# Substitutions in a minibinder against aldehyde oxidoreductase

The target was aldehyde oxidoreductase, a molybdenum iron-sulfur protein from Spirochaetales.

Target sequence: MTIGFILNGEDVVVRTDAERRLIDILRGTFELLGAKAGCYAGNCGVCSVILNGEVVKSCLIPAFKIRGSEIITIEGFSQTDEYQDIIKGFAQAGVENCGFCDTGKILAVEALLSKNPRPVREEILMAFQGIKCRCTEPESLANGVLAVAENRRRRLYGRGA

Starting binder sequence: SRYFIVSRLYRIIQALRIRVIDEHVPLELREQLESMSNDEIVEMVDAVLWIELRRRGLSEEEIEEIVEYVKEILREELEADENQ

Predicted complex (target, then binder):
């Protein structure tokens, strides 16, 4: 089938099998390698992308479901102010990144903060249950996300009076 | 001709209050259209409409309905053109 969608801000058209997995399209057709091939079962989260503003596991998304959608990979997201908020907040909180699960963590932060700009710690811990990361302790990650949320609010709305 | 049919498609898109498109089809597109089968033209229109209608904030159900309507018209026009 022929499908059209928006990839990292650009209109693209792809001829593909209807059931081809989004991760295979991104890595194979577009050479966007930031989304990593992992479990192919939705368990690890290293394949994460943003689909229409929601973080999804690209290994579970068939081609026919992406028609007309906007897809943002870590490559596209890394060029945004939102990405810089996350990098800065993680650095301020001493969050360690191992290079493999970073895509999943970074995009999960964006998904959470786009819907909840003032998350409490429990909400943060819940949001990351689907991301398997052995290089960062959950409490350290929660501290990082709180710092990111503060940076995001300052950039978007300024300091509160 | 296929060029005429594609130009009428742009007017149908405009009539559905979709992105205004210049009535003139680019010369490069003309050459591409001449090499495409009717099915390939229909598939390309499907792909382009999904992008444009999603960009305008229509729901998936609304887009599906509009796309199928436009594709039916397009198939009839292309089939009529072949019989001449």
């Amino acid at each position: 089938m022929t499908i059209g969608f928006i990839l990292n801000g650009e209109d693209v058209v792809v001829r593909t099998d209807a059931e081809r997995r989004l991760i295979d399209i991104l890595r194979g057709t577009f050479e966007l390698l930031g989304a990593k091939a992992g479990c192919y079962a939705g368990n690890c989260g290293v394949c994460s992308v943003i689909l229409n503003g929601e973080v999804v596991k690209s290994c579970l998304i068939p081609a026919f479901k992406i028609r007309g959608s906007e897809i943002i990979t870590i490559e596209g997201f890394s060029q945004t102010d939102e990405y810089q908020d996350i990098i800065k907040g993680f650095a301020q909180a001493g969050v360690e990144n191992c290079g493999f699960c970073d895509t999943g963590k970074i995009l999960a932060v964006e998904a959470l903060l786009s819907k909840n700009p003032r998350p409490v710690r429990e909400e943060i811990l819940m949001a990351f249950q689907g991301i398997k990361c052995r290089c960062t302790e959950p409490e350290s990650l929660a501290n990082g996300v709180l710092a990111v949320a503060e940076n995001r609010r300052r950039r978007l709305y300024g300091r509160g009076a | 001709s296929r060029y005429f049919i594609v130009s009428r498609l742009y007017r149908i898109i405009q009539a559905l209050r979709i992105r205004v498109i210049d009535e003139h089809v680019p010369l490069e597109l003309r050459e591409q259209l001449e090499s495409m089968s009717n099915d390939e033209i229909v598939e390309m229109v499907d792909a382009v409409l999904w992008i444009e209608l999603r960009r305008r904030g229509l729901s998936e159900e609304e887009i599906e309905e509009i796309v199928e309507y436009v594709k039916e018209i397009l198939r009839e026009e292309l089939e009529a053109d072949e019989n001449q």

All structures and binding outcomes here were computational predictions, and none was tested by experiment.

## 1. Glu64Val

With the binder edited by Glu64Val, it was predicted to bind about as strongly as the incumbent, the best design so far, which here was the starting sequence. The substitution replaced an acid in helix 4 with a small hydrophobic side chain. Neither design had a reliable position on the target, so no contacts could be compared, and the starting sequence was kept.

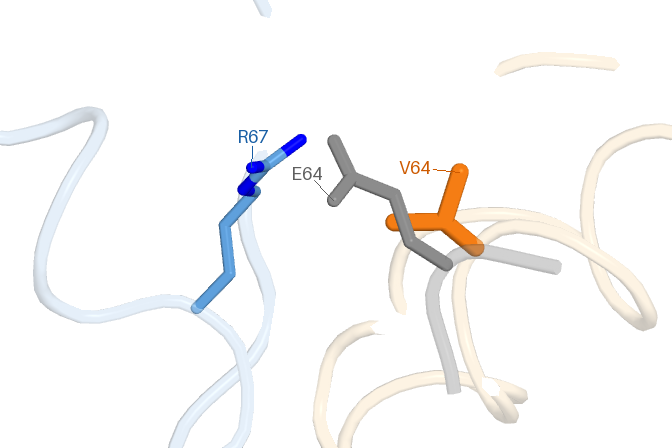
Glu64Val near target Arg67, with the old side chain in gray, the new one in orange and target residues in blue. In every panel, a dashed line is a polar contact in that particular model; a bond that most other predictions lack is treated as absent in the text.

## 2. Glu43Thr/Arg55Trp

Under Glu43Thr/Arg55Trp, the modelled interface became weaker. Helix 3 lost two opposite charges and gained a short hydroxyl side chain and a bulky ring. The binding mode remained uncertain, and the effects of the two substitutions could not be separated.

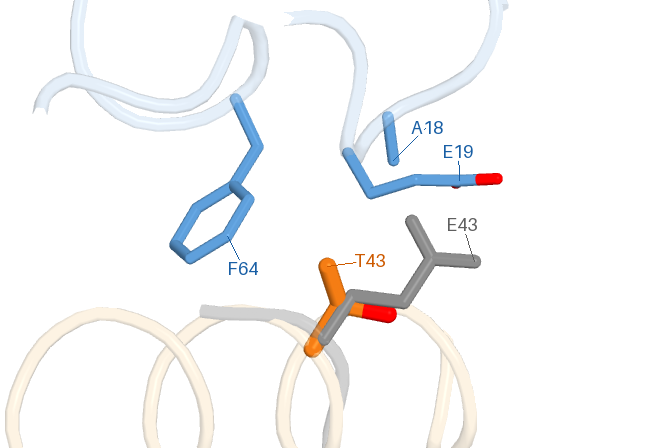
Glu43Thr with target Ala18, Glu19 and Phe64, the old binder superimposed on the new pose.

## 3. Met36Leu/Trp50Arg

With Met36Leu/Trp50Arg in place, predicted binding was weaker than for the incumbent. A loop methionine became a branched hydrophobic residue, and an aromatic side chain in helix 3 became a positive one. Without a dependable pose, neither could be assigned the loss.

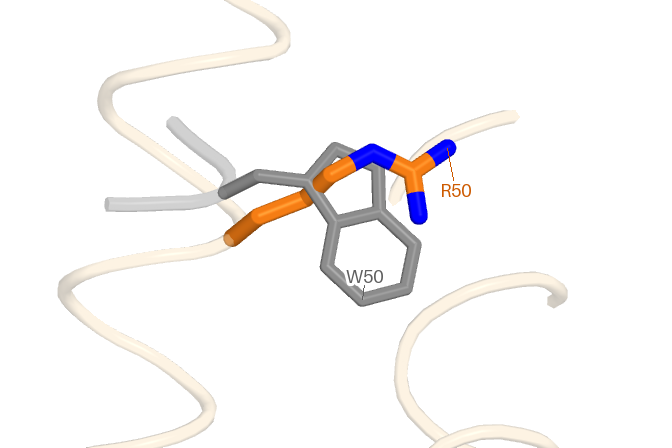
Trp50Arg, the old binder superimposed on the new pose, with no target residue close enough to draw.

## 4. Glu40Ser/Arg55Asn

Edited by Glu40Ser/Arg55Asn, the binder was expected to bind less strongly. Two long, charged side chains in helix 3 became short, neutral ones, unable to form salt bridges. Whether this mattered was unclear, since neither design docked convincingly.

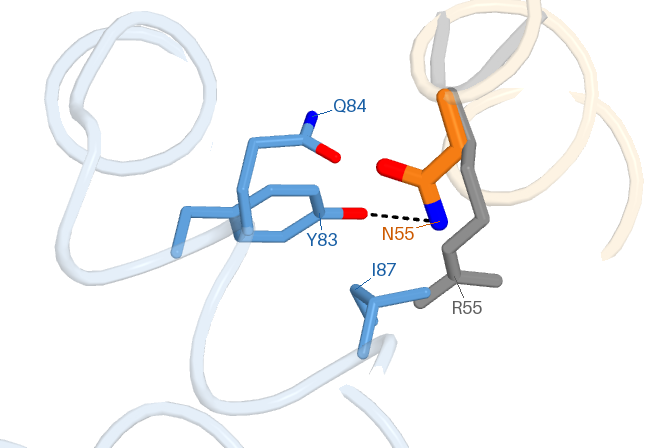
Arg55Asn with target Tyr83, Gln84 and Ile87, the old binder superimposed on the new pose.

## 5. Arg55Ile/Glu64Val

Under Arg55Ile/Glu64Val, the computed interface became weaker. Glu64Val alone had made little difference, so the loss probably came from replacing Arg55 in helix 3. Every mutant lacking this arginine had fared worse, although none gave trustworthy contacts to show why.

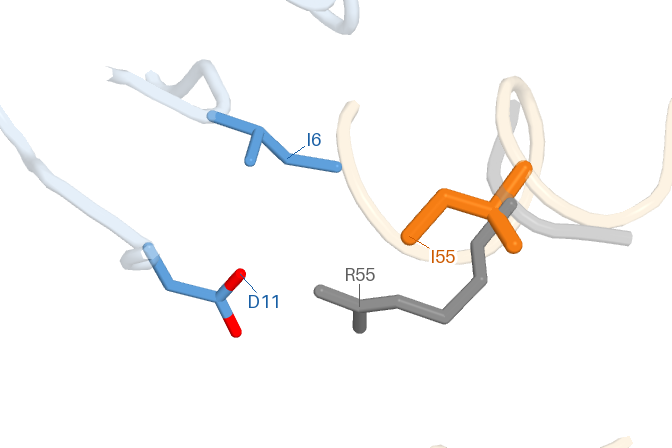
Arg55Ile near target Ile6 and Asp11.

## 6. Glu43Trp

With Glu43Trp in place, predicted binding fell below that of the incumbent. Tryptophan offered a broad surface for burial on helix 3, but the binder still found no well-defined site. The structural cause of the decline was unresolved.

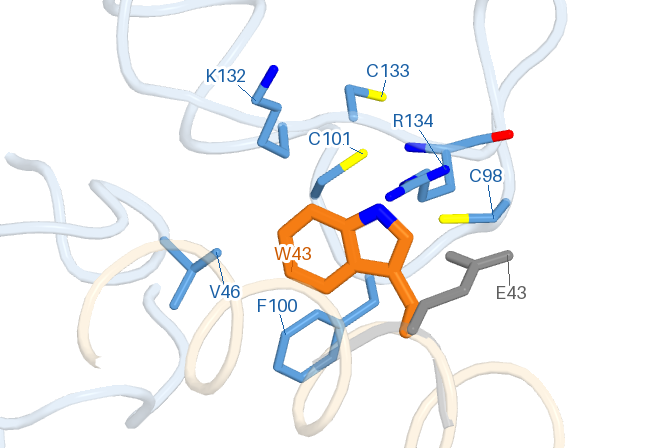
Glu43Trp with target residues including Phe100, Lys132 and Arg134, the old binder superimposed on the new pose.

## 7. Glu40Tyr

Edited by Glu40Tyr, the binder was predicted to hold the target less strongly. This was another exchange of an acid for an aromatic residue on helix 3, and again the pose was unreliable. Both mutants lacking Glu40 had done worse, a tentative sign that its charge was useful.

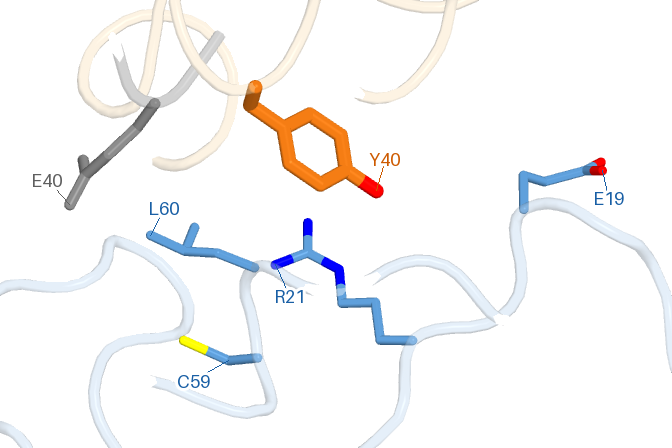
Glu40Tyr with target Glu19, Arg21, Cys59 and Leu60, the old binder superimposed on the new pose.

## 8. His24Tyr

Under His24Tyr, the modelled interface became neither clearly stronger nor weaker. One ring capable of hydrogen bonding replaced another in a binder loop. No credible contacts emerged, and histidine was retained.

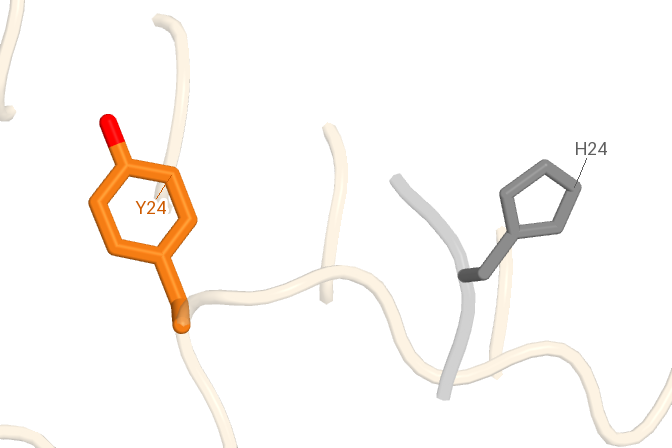
His24Tyr, the old binder superimposed on the new pose, with no target residue close enough to draw.

## 9. Glu43Trp/Ala47Phe

With Glu43Trp/Ala47Phe in place, expected binding was weaker than for the incumbent. The two large rings sat one turn apart on helix 3 and produced no settled pose. Glu43Trp had been unfavorable alone, so the result said little about Phe47. The starting sequence remained the incumbent.

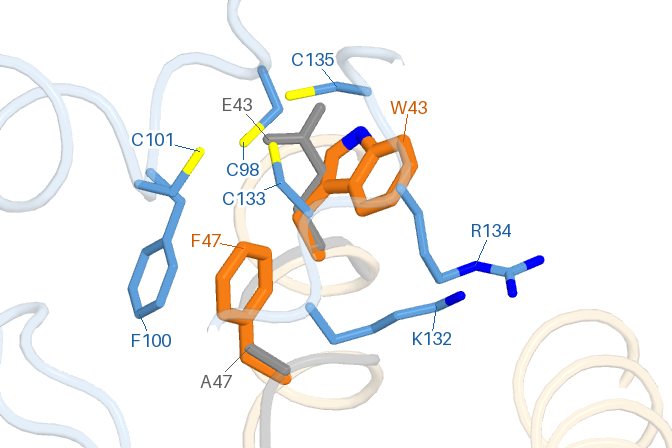
Glu43Trp/Ala47Phe with target residues including Phe100, Lys132 and Arg134, the old binder superimposed on the new pose.

## 10. Glu60Arg

Edited by Glu60Arg, the binder was predicted to bind more strongly. It now adopted a well-defined pose, in which Arg60 of helix 4 hydrogen-bonded to the backbone of Arg67 in a target loop. Arginine can donate a hydrogen bond to a backbone carbonyl, whereas a charged glutamate cannot, and this may have helped anchor the binder. Simple charge attraction was a poor explanation, since both residues were positive. This mutant became the incumbent.

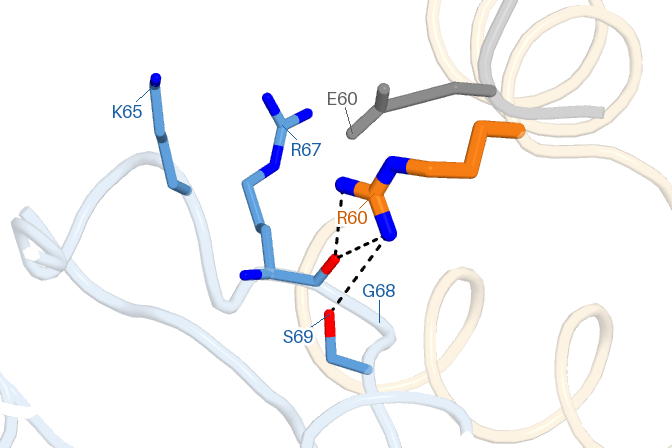
Glu60Arg near target Lys65, Arg67, Gly68 and Ser69.

## 11. Glu43Gln/Ala47Ile

Under Glu43Gln/Ala47Ile, the predicted interface became much weaker. In the incumbent's helix 3, Glu43 hydrogen-bonded to target Thr2, and Ala47 lay against target Ile3 and Val13. The mutant lost the defined pose. Isoleucine may have been too bulky where the helix met these target strands, and neutral glutamine may have been a poorer partner for the threonine, but neither idea was tested separately.

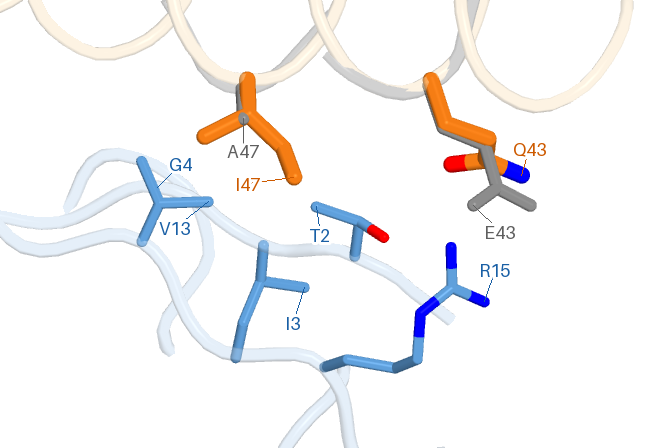
Glu43Gln/Ala47Ile with target Thr2, Ile3, Gly4, Val13 and Arg15, the mutant superimposed on the incumbent's pose.

## 12. Trp50Arg/Arg60Glu

With Trp50Arg/Arg60Glu in place, computed binding was far weaker than for the incumbent. Trp50 had rested against target Arg67 and Gly68, while Arg60 bonded to the backbone of the same loop. Both residues were gone, and the docking became uncertain. Arginine at position 50 might be repelled by target Arg67, but restoring the original Glu60 could have been enough to explain the lost pose.

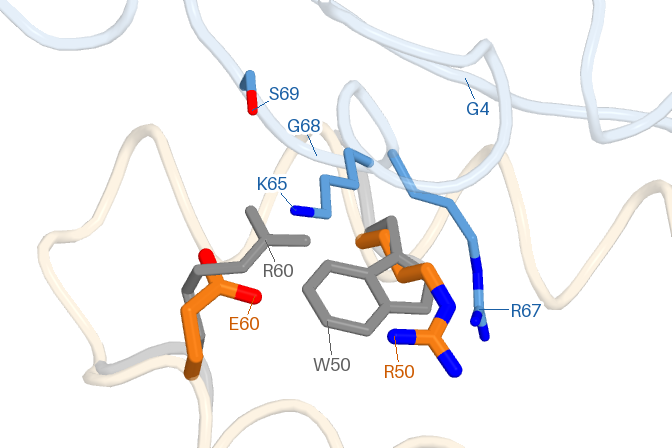
Trp50Arg/Arg60Glu with target Gly4, Lys65, Arg67, Gly68 and Ser69, the mutant superimposed on the incumbent's pose.

## 13. Ala47His/Arg60Glu

Edited by Ala47His/Arg60Glu, the binder was expected to bind much less strongly. Histidine brought a polar ring to the spot where alanine had fitted against target Ile3 and Val13, and the hydrogen bond donor at position 60 was again removed. No reliable pose survived. Crowding at position 47 was plausible, but could not be distinguished from the effect of the reversion.

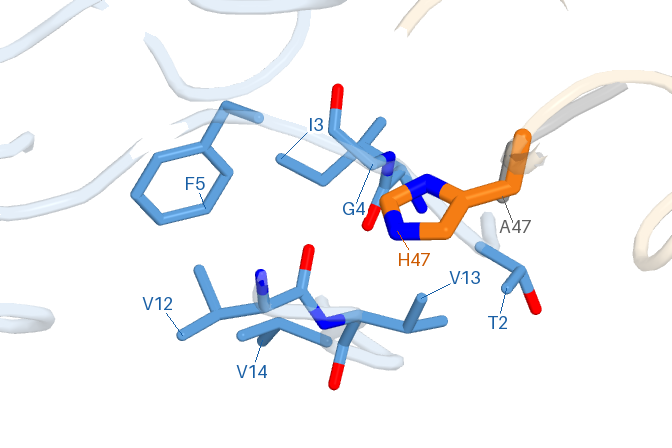
Ala47His with target residues including Thr2, Ile3 and Val13, the mutant superimposed on the incumbent's pose.

## 14. Met36Leu/Ile41Leu

Under Met36Leu/Ile41Leu, the modelled interface became much stronger. Loop residue Met36 had made no lasting contact with the target, whereas Leu36 packed against target Arg15, whose long aliphatic stem can accommodate a hydrophobic neighbor. Position 41 in helix 3 made no persistent target contact with either side chain.

Elsewhere, binder Ile18 gained packing against target Asp11, Val12 and Val13, while binder Arg54 lost a salt bridge with target Glu70. These shifts suggested that the binder had seated itself differently along the target strand. Neither leucine was tested alone, so both shared the credit and were carried forward in the new incumbent.

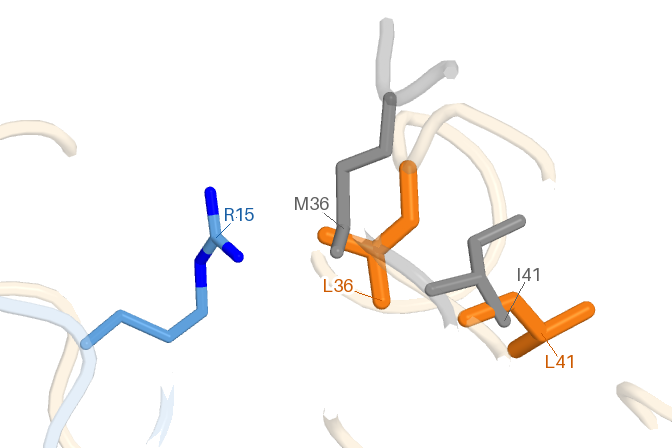
Met36Leu/Ile41Leu with target Arg15, the old binder superimposed on the new pose.

## 15. Glu72Ala

With Glu72Ala in place, predicted binding was far weaker than for the incumbent. Position 72 in helix 4 had no steady target contact before or after, yet binder Ile18 lost its packing against target Asp11, Val12 and Val13. Glu72 may have supported the binder's conformation, although the contacts did not reveal how.

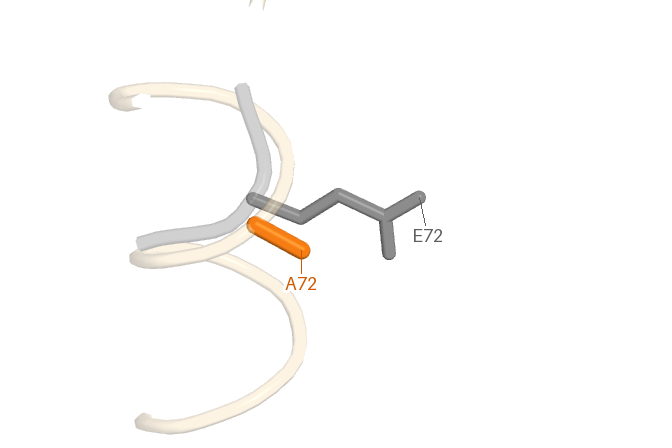
Glu72Ala, with no target residue close enough to draw.

## 16. Glu72Ala/Asn83His

Edited by Glu72Ala/Asn83His, the binder was again predicted to bind much less strongly. Neither helix 4 position engaged the target consistently in either design. The same Ile18 packing disappeared, and a new contact between binder Ile51 and target Ile6 evidently did not compensate. Glu72Ala alone had caused a large loss, so there was no need to blame His83.

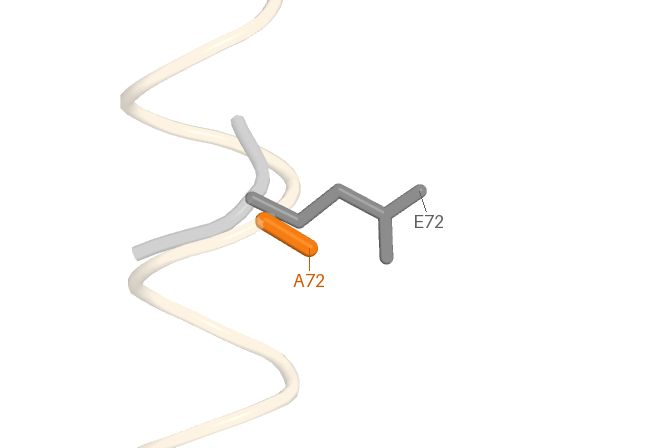
Glu72Ala in the double mutant, with no target residue near enough to show.

## 17. His24Tyr/Val45Ala

Under His24Tyr/Val45Ala, the computed interface became weaker. His24 had hydrogen-bonded to target Asp17. Tyr24 kept such a bond, packed against target Arg15 and Thr16, and bonded to the backbone of Thr16 and Asp17. Position 45 in helix 3 had no stable target contact as valine or alanine.

Binder Arg54 also gained packing on target Ile6 and recovered its salt bridge with Glu70. However, binder Glu23 lost packing on target Arg20, binder Glu43 lost its bond to target Thr2, and binder Ile51 left target Phe5. The smaller Ala45 may have loosened the binder's own packing, but the two effects were not isolated. A richer set of local contacts had not improved the whole, and the incumbent was kept.

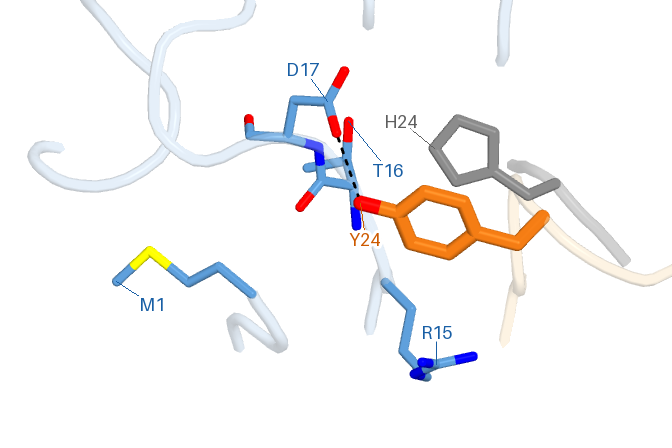
His24Tyr near target Met1, Arg15, Thr16 and Asp17.

## The best design

The best design carried Met36Leu/Ile41Leu/Glu60Arg. It had a confidently modelled interface and was predicted to bind far more strongly than the starting sequence.

Final binder sequence: SRYFIVSRLYRIIQALRIRVIDEHVPLELREQLESLSNDELVEMVDAVLWIELRRRGLSREEIEEIVEYVKEILREELEADENQ

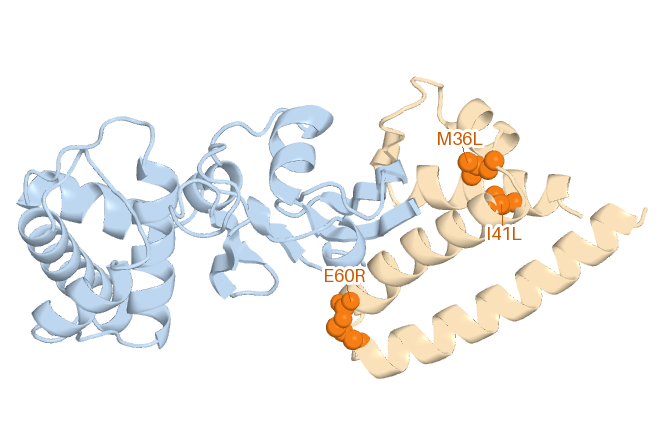
The final complex, with the target in pale blue, the binder in pale orange and the side chains that differ from the start as orange spheres.

## What the target wanted from a binder

The predictions favored a binder that paired with the target strand around Val13. Binder Arg19, Ile21 and Glu23 made backbone hydrogen bonds along target Asp11, Val13 and Arg15, supported by hydrophobic packing from Ile18, Val20 and Ile21. Ile18 packing appeared with the large gain and vanished in both mutants lacking Glu72.

On helix 3, the model favored hydrophobic Met44 and Ile51, a small residue at 47, and a hydrogen bond acceptor at 43 for target Thr2. Target Arg15 was met by Leu36 and the acids Asp22 and Glu40. Binder Glu23 formed a salt bridge with target Arg20, as did binder Arg55 with target Asp11. The target's Arg67 loop took aromatic packing from Trp50 and salt bridges from Asp46, Glu64 and Glu68. Arg60, bonded to that loop's backbone, was the only substitution shown to help by itself.

The predictions argued against restoring Glu60 or trimming Glu72 to alanine and, less conclusively, against enlarging Ala47 or replacing Glu40, Glu43, Trp50 or Arg55. Two like-charge pairs remained untested: binder Glu52 near target Asp11, and binder Lys71 near target Arg67.